User: The target is an IrrE N-terminal-like domain-containing protein from Bacteroidota: MTTTNSTTLIQGITQFIKSIGIPVVFDTITEETFVPGILINKGTLVVDESRLLYPGDLLHEAGHIAVAFPADREMMYGNVGAMTEKNQSDGEEMMAIAWSYAACVHLNIDPAIVFHPHGYKGSSEWYIEQYTAGNMLYLPLLQWGGFCYDAVNAGKNGAQPFPQMIRWLRE
The starting design is an 80-residue minibinder: MSKEIKKLVKAIKELMKKLKEIKEKSDKKDKYHIEKLLDEIEIFISEAVSKNNAEELKYIQAFAKQVINIFEKRLKKQKQ

In silico complex, binder last:
Amino acid sequence: MTTTNSTTLIQGITQFIKSIGIPVVFDTITEETFVPGILINKGTLVVDESRLLYPGDLLHEAGHIAVAFPADREMMYGNVGAMTEKNQSDGEEMMAIAWSYAACVHLNIDPAIVFHPHGYKGSSEWYIEQYTAGNMLYLPLLQWGGFCYDAVNAGKNGAQPFPQMIRWLRE
Amino acid sequence: MSKEIKKLVKAIKELMKKLKEIKEKSDKKDKYHIEKLLDEIEIFISEAVSKNNAEELKYIQAFAKQVINIFEKRLKKQKQ
């Protein structure tokens, strides 16, 4: 049961990521990666299914690509959002977290798939608590990035507020 | 540095003082998260000031207000 659920989940996640304009390639990853089974190569998400342990990591890494400006994506390589901070600031991590939550809502999947116990420096449960309580953490940053509206601006623009998104990629 | 930018930085710094007061009353887990958020706000301010970008500072101010609201509500629920 779990193998079939994992395959369907990976397919759904990668189909969404492709649909918003982020390239996804399934291939063998021979180098070590901090995020098992995932490597960013010039803004392309390379997935090695044989090494992938946490399908939700696909959304987190896609979130980092998404919140980067287009020119910066072409320079992205490796793993971002982990403890390394190679291609991100803490502000980009905060945006990617809110982006990832919106993606969970969009895909109708359990946020614990992204905010799993083996990530986020032990804060996964805390993030789930905030969003479940209706505390739309980091929303002002994501709105600043042009991805969504808070309730006030959604009303002004005839749109639905976060976690509904008006855009998935930073322009 | 423009007068608008100086005013915004001062306003954000006052919000950070309030957030520090909330931190001191908060439990261990919330203290950890507040500390990280304070550090990031400092970085956001520095970056916005270096760009002379008042609009970015307005978003940073909104972010600081959100953080205060979240942790004030958590503090009230935990204790009186």
How does it sit?

Model: All structures and outcomes here come from prediction, so real binding may differ. The binder docks through its second and third helices. On helix 2, K29 and H33 meet target W126, L37 lies against target M94 and Y138, F44 covers target G91 and L141, and E40 sits near the like-charged target D90. On helix 3, E56 and Y59 flank target W144, F63 nestles among target M94, Y138 and L141, Q66 hydrogen-bonds to a target loop's backbone, and R74 pairs with target E129.

User: Characterise the predicted outcome of the binder swaps L37→F and R74→Y.

Model: Greatly impaired binding is predicted. The variant has no reliable docked position, so its contacts can't be read. Crowding target M94 and Y138 with a ring, or giving up the salt bridge to target E129, could each be responsible.

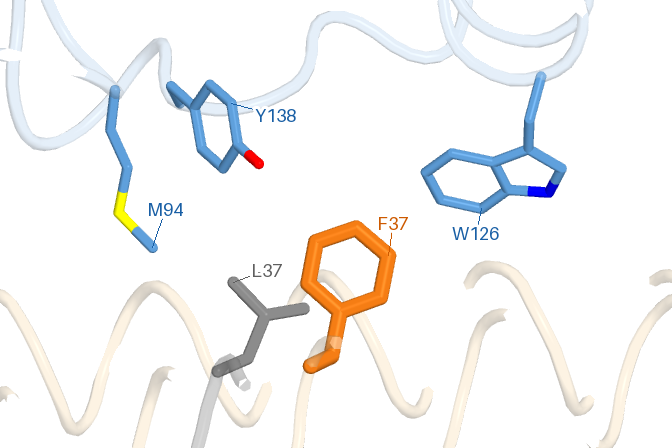
L37→F near target M94, W126 and Y138, with the old side chain gray, the new one orange and target residues blue. Dashes in these pictures mark polar contacts in a single prediction; the text follows the consensus of the predictions, so the two can differ.

User: What's the expected outcome of K36→M?

Model: A large predicted improvement, making this variant the incumbent, the design to beat. On helix 2, lysine only grazes target K121, whereas methionine rests against target W126. Binder Q66 also gains a hydrogen bond to the target's N135 backbone. A flexible nonpolar chain probably suits the tryptophan ring while removing a positive charge near another lysine.

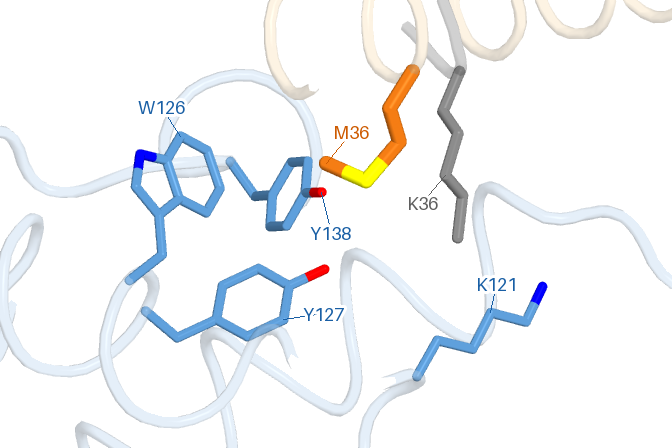
K36→M with target K121, W126, Y127 and Y138.

User: If K18→R, A62→Q and Q66→I were the only differences from the incumbent, would predicted binding remain the same?

Model: No, it would decrease. Position 18, on helix 1, stays off the target, and 62 touches target P140 either way. Isoleucine at 66 also touches P140, but cannot make glutamine's hydrogen bonds to the backbone of target N135, M136 and Y138. That is the likeliest cause, though it isn't isolated.

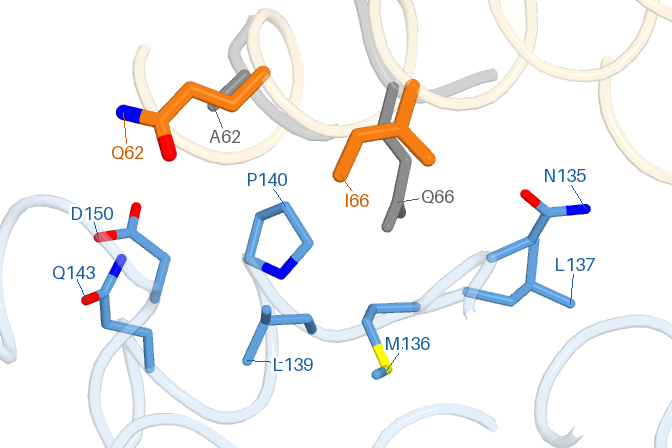
Q66→I and A62→Q with target N135, M136, L137 and P140.

User: Characterise the modelled outcome of L37→F with K51→Q.

Model: Predicted binding is severely impaired. Position 51 gives up only a glancing touch on target W144. The ring at 37 adds target L137 to leucine's W126 and Y138 contacts, but binder M36 leaves W126 and binder E40 loses its hydrogen bond to Y138. Both F37 variants fare badly, suggesting the ring disrupts its neighbours, although each carries another swap.

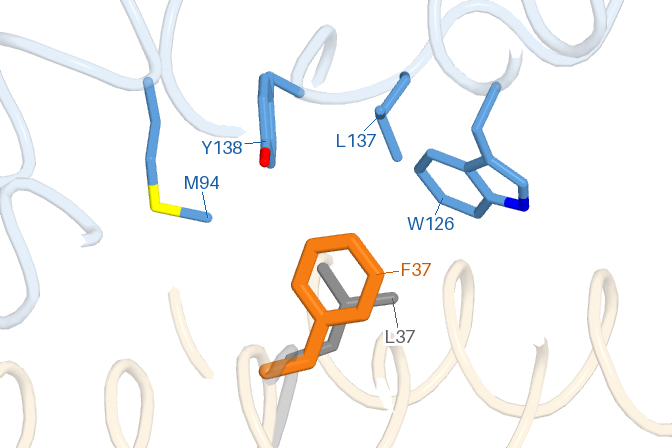
L37→F with target M94, W126, L137 and Y138.

User: What's the predicted outcome of Y32→K?

Model: No meaningful shift, so the incumbent stays. Tyrosine and lysine both merely skim the target around K121 and S123, suggesting that this helix 2 position contributes little.

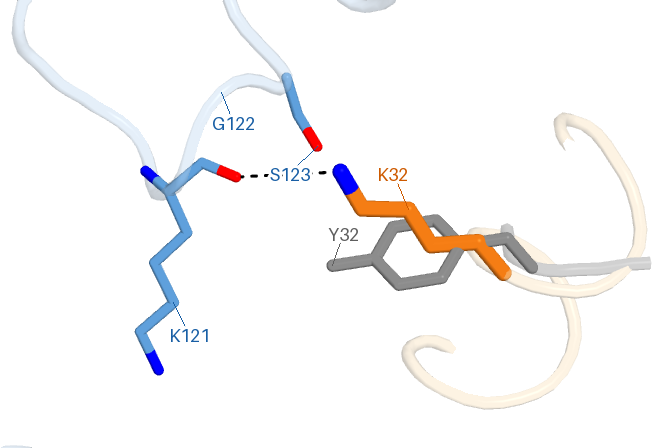
Y32→K with target K121, G122 and S123.

User: With only Y32→Q and F63→N, would modelled binding hold?

Model: No, it would fall sharply. Q32 sits clear of the target. F63 spans target Y138, P140 and L141, while the small, polar asparagine reaches only L141. Binder K29, M36 and E40 also lose interactions with target E129, W126 and Y138, respectively. Since 32 is peripheral, uncovering the hydrophobic patch is the more plausible cause.

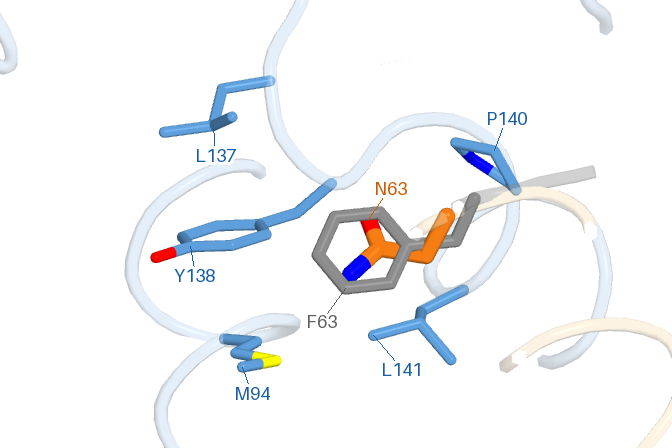
F63→N with target Y138, P140 and L141.

User: Characterise the expected outcome of K7→E, I43→M and E56→F.

Model: Improved binding is predicted, and all three enter the incumbent. Position 7 is away from the interface, 43 still touches target D90, and 56 still touches target W144. An aromatic ring plausibly suits tryptophan better than a carboxylate does, but the partners are unchanged and no single swap can take the credit.

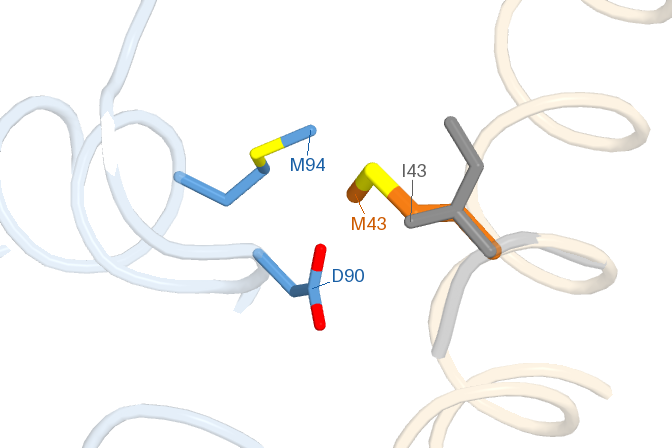
I43→M with target D90 and M94.

User: What's the modelled outcome of F44→L with A62→Q?

Model: A predicted improvement, and both are carried forward. Leucine keeps target M94 and L141 while withdrawing from G91. Q62 touches target P140 as alanine does, and binder Q66 gains contact with target L137. The smaller residue at 44 may let the helices settle more comfortably, though Q62 could also contribute.

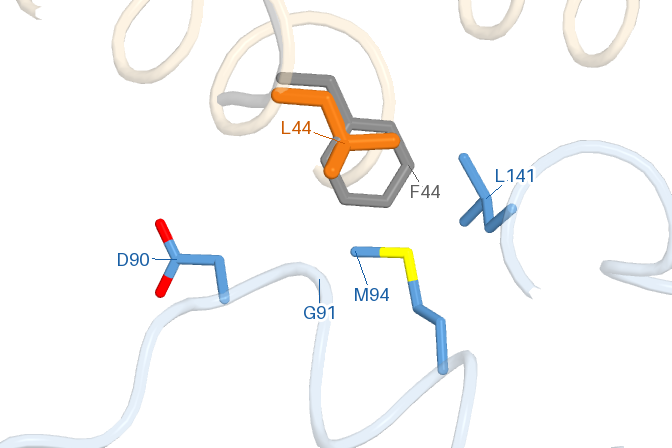
F44→L with target D90, G91, M94 and L141.

User: If Y32→L and Y59→L were the only differences, would predicted binding remain the same?

Model: No, it would drop substantially. L32 makes no lasting contact. Y59 lies along target Q143 and W144, while leucine keeps W144 but trades Q143 for P140 and L141. Binder Q66 also loses its bond to the target's N135 backbone. Tyrosine's broad ring may help seat helix 3, though the swap at 32 could share the blame.

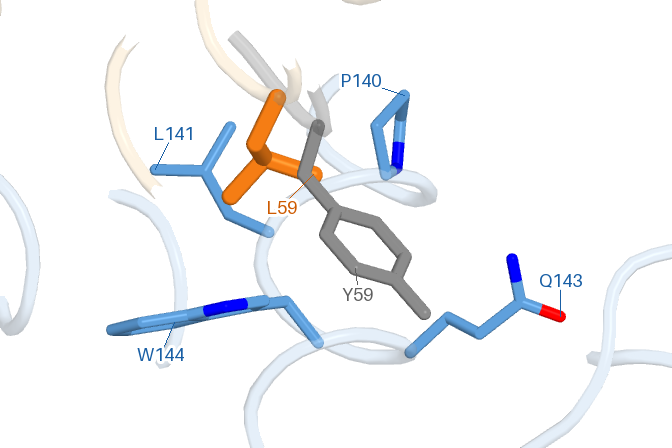
Y59→L with target P140, L141, Q143 and W144.

User: Characterise the predicted outcome of L44→F, F63→M and Q66→L.

Model: Impaired binding is expected. F44 reaches target G91 again, and M63 keeps phenylalanine's partners. L66, however, only brushes the target loop and forfeits glutamine's backbone hydrogen bonds. Binder F56 and Y59 pick up nonpolar contacts, apparently without compensating. This echoes the I66 variant, although the other swaps may matter too.

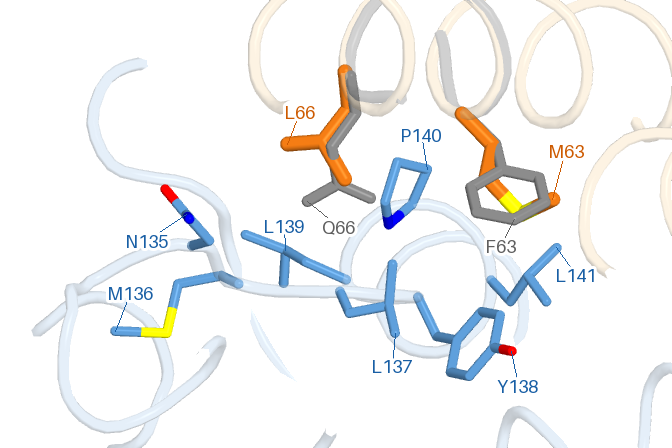
Q66→L and F63→M with target N135, M136, L137, Y138, P140 and L141.

User: What's the expected outcome of E47→K?

Model: No appreciable change is predicted, and E47 stays. Glutamate skims target S89, D90 and G91, while lysine settles against S89 and forms a salt bridge with D90. A charge pair at the rim may gain little because water competes for both partners.

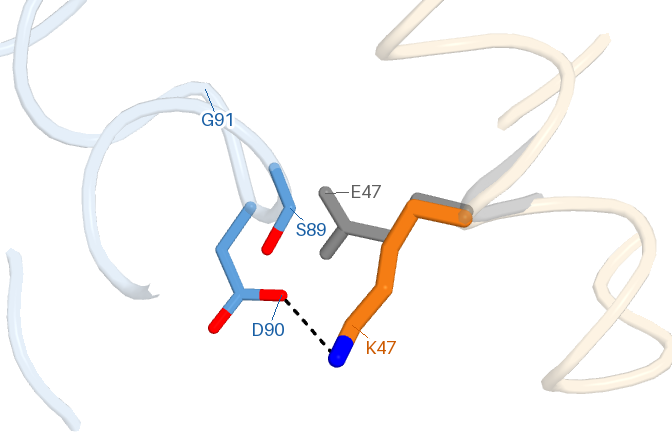
E47→K with target S89, D90 and G91.

User: With F63→Q alone, would modelled binding stay the same?

Model: No, it would decrease greatly. Glutamine keeps target P140 but loses Y138 and L141, and the binder shifts position. Binder M36 moves from target W126 to M94 and Y138, L37 also leaves W126, and K29 loses its salt bridge to target E129. As a lone swap, this suggests that nonpolar bulk at 63 anchors the whole arrangement.

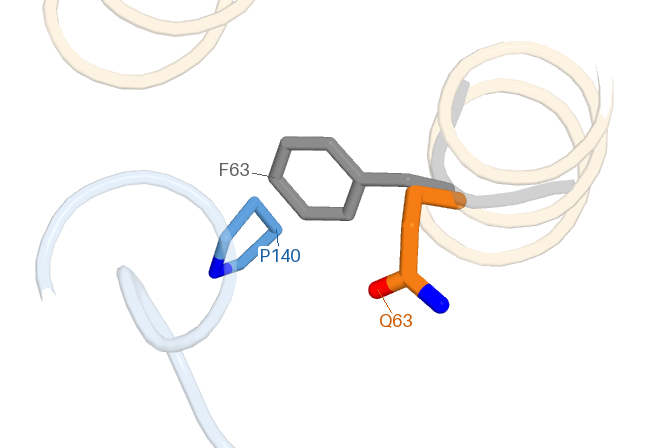
F63→Q with target P140, the old binder laid onto the new pose.

User: Characterise the modelled outcome of E40→N with F63→K.

Model: Predicted binding is heavily impaired, and no dependable placement emerges. The swaps replace the glutamate that hydrogen-bonds to target Y138 and put a charge where F63 covers hydrophobic surface. The latter fits the other polar swaps at 63, but N40's share is unknown.

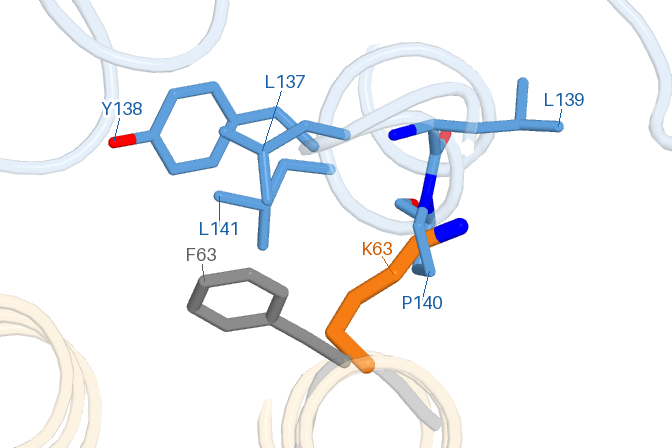
F63→K with target Y138, P140 and L141, the variant laid onto the earlier design's pose.

User: What's the predicted outcome of F63→L?

Model: Essentially no shift, so F63 remains. Leucine covers the same target Y138, P140 and L141, although binder E40 loses its close fit against Y138. The patch seems to need hydrophobic cover, with aromaticity optional.

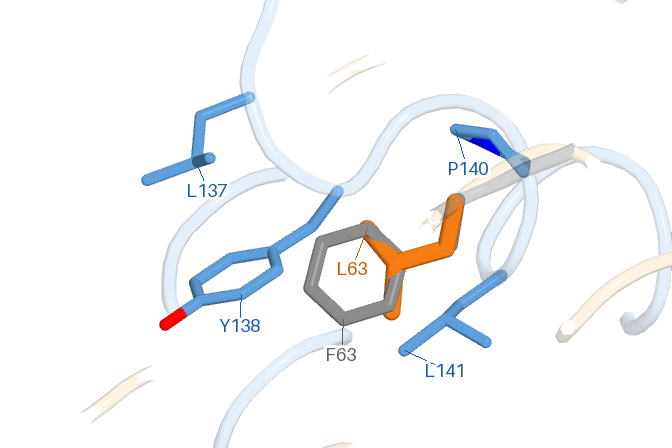
F63→L with target L137, Y138, P140 and L141.

User: If E40→D, E47→K and F56→V were the only differences, would expected binding remain the same?

Model: No, it would decrease. D40 still hydrogen-bonds to target Y138 but no longer lies against it. V56 offers target W144 a smaller surface, and K47 touches target D90 without a salt bridge. Binder Q66 also loses hold of target N135 and L137. Since K47 alone is neutral, shortening 40, 56 or both is the likelier cause.

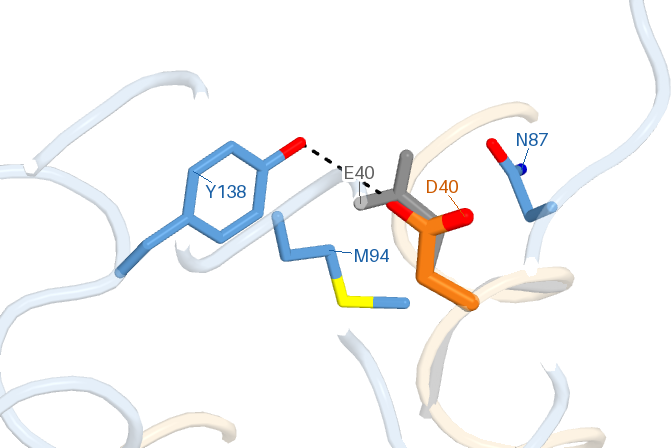
E40→D with target N87, M94 and Y138.

User: Characterise the expected outcome of F71→I.

Model: Predicted binding is about unchanged, and the incumbent stands. F71, late in helix 3, only grazes target W126, and isoleucine makes no steady contact. Binder M36 gains target Y127 while L37 loses target Y138, changes that may offset each other.

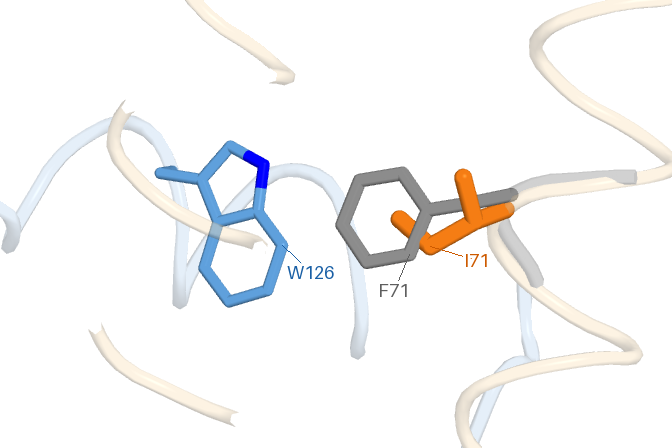
F71→I with target W126.

User: What's the modelled outcome of Q62→I?

Model: No meaningful shift is predicted, so Q62 stays. Both residues rest against target P140, though binder Q66 loses contact with target L137. Glutamine's amide therefore seems dispensable here.

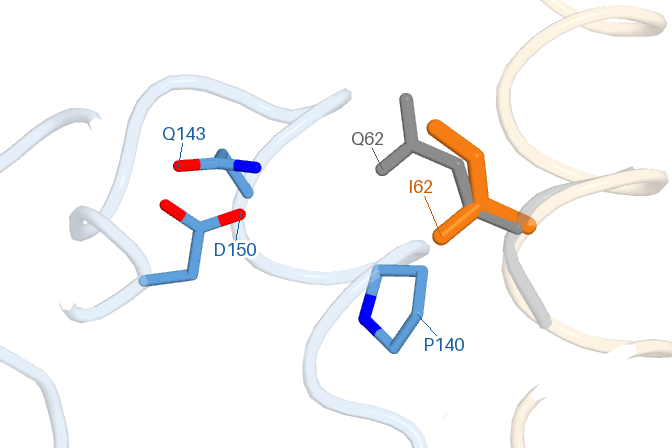
Q62→I with target P140, Q143 and D150.

User: Which design is best overall?

Model: The one carrying K7→E, K36→M, I43→M, F44→L, E56→F and A62→Q. It is predicted to bind far better than the start, with a confidently modelled interface.
Its sequence: MSKEIKELVKAIKELMKKLKEIKEKSDKKDKYHIEMLLDEIEMLISEAVSKNNAEFLKYIQQFAKQVINIFEKRLKKQKQ

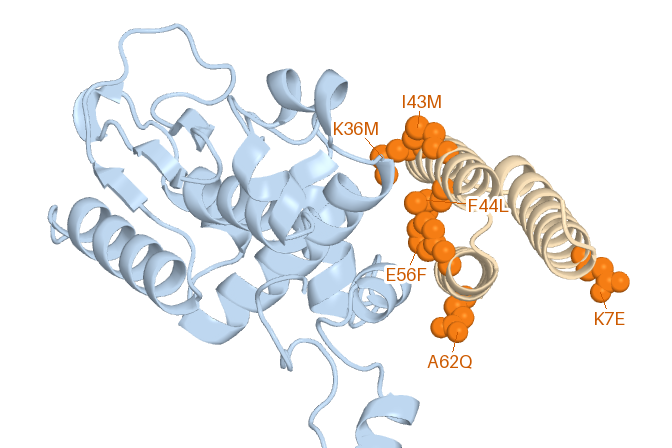
The whole final complex, target pale blue and binder pale orange, with side chains that differ from the start as orange spheres.

User: What does this target want from a binder?

Model: The predictions favor hydrophobic cover held in place by polar anchors. The clearest evidence is for methionine at binder 36, against target W126, and phenylalanine or leucine at 63, over target Y138, P140 and L141.

Evidence from combined swaps favors leucine at 37 and 44, aromatics at 56 and 59 beside target W144, glutamate at 40 reaching target Y138, and glutamine at 66 bonding to the target's loop backbone. Binder K29 and R74 pair with target E129, though neither is tested alone. Positions 32, 47, 62 and 71 tolerate the single swaps tried without gaining from them.

The predictions argue against polar or charged residues at 63 and, less firmly, against a bulky ring at 37, nonpolar replacements at 66, and shorter side chains at 40, 56 or 59.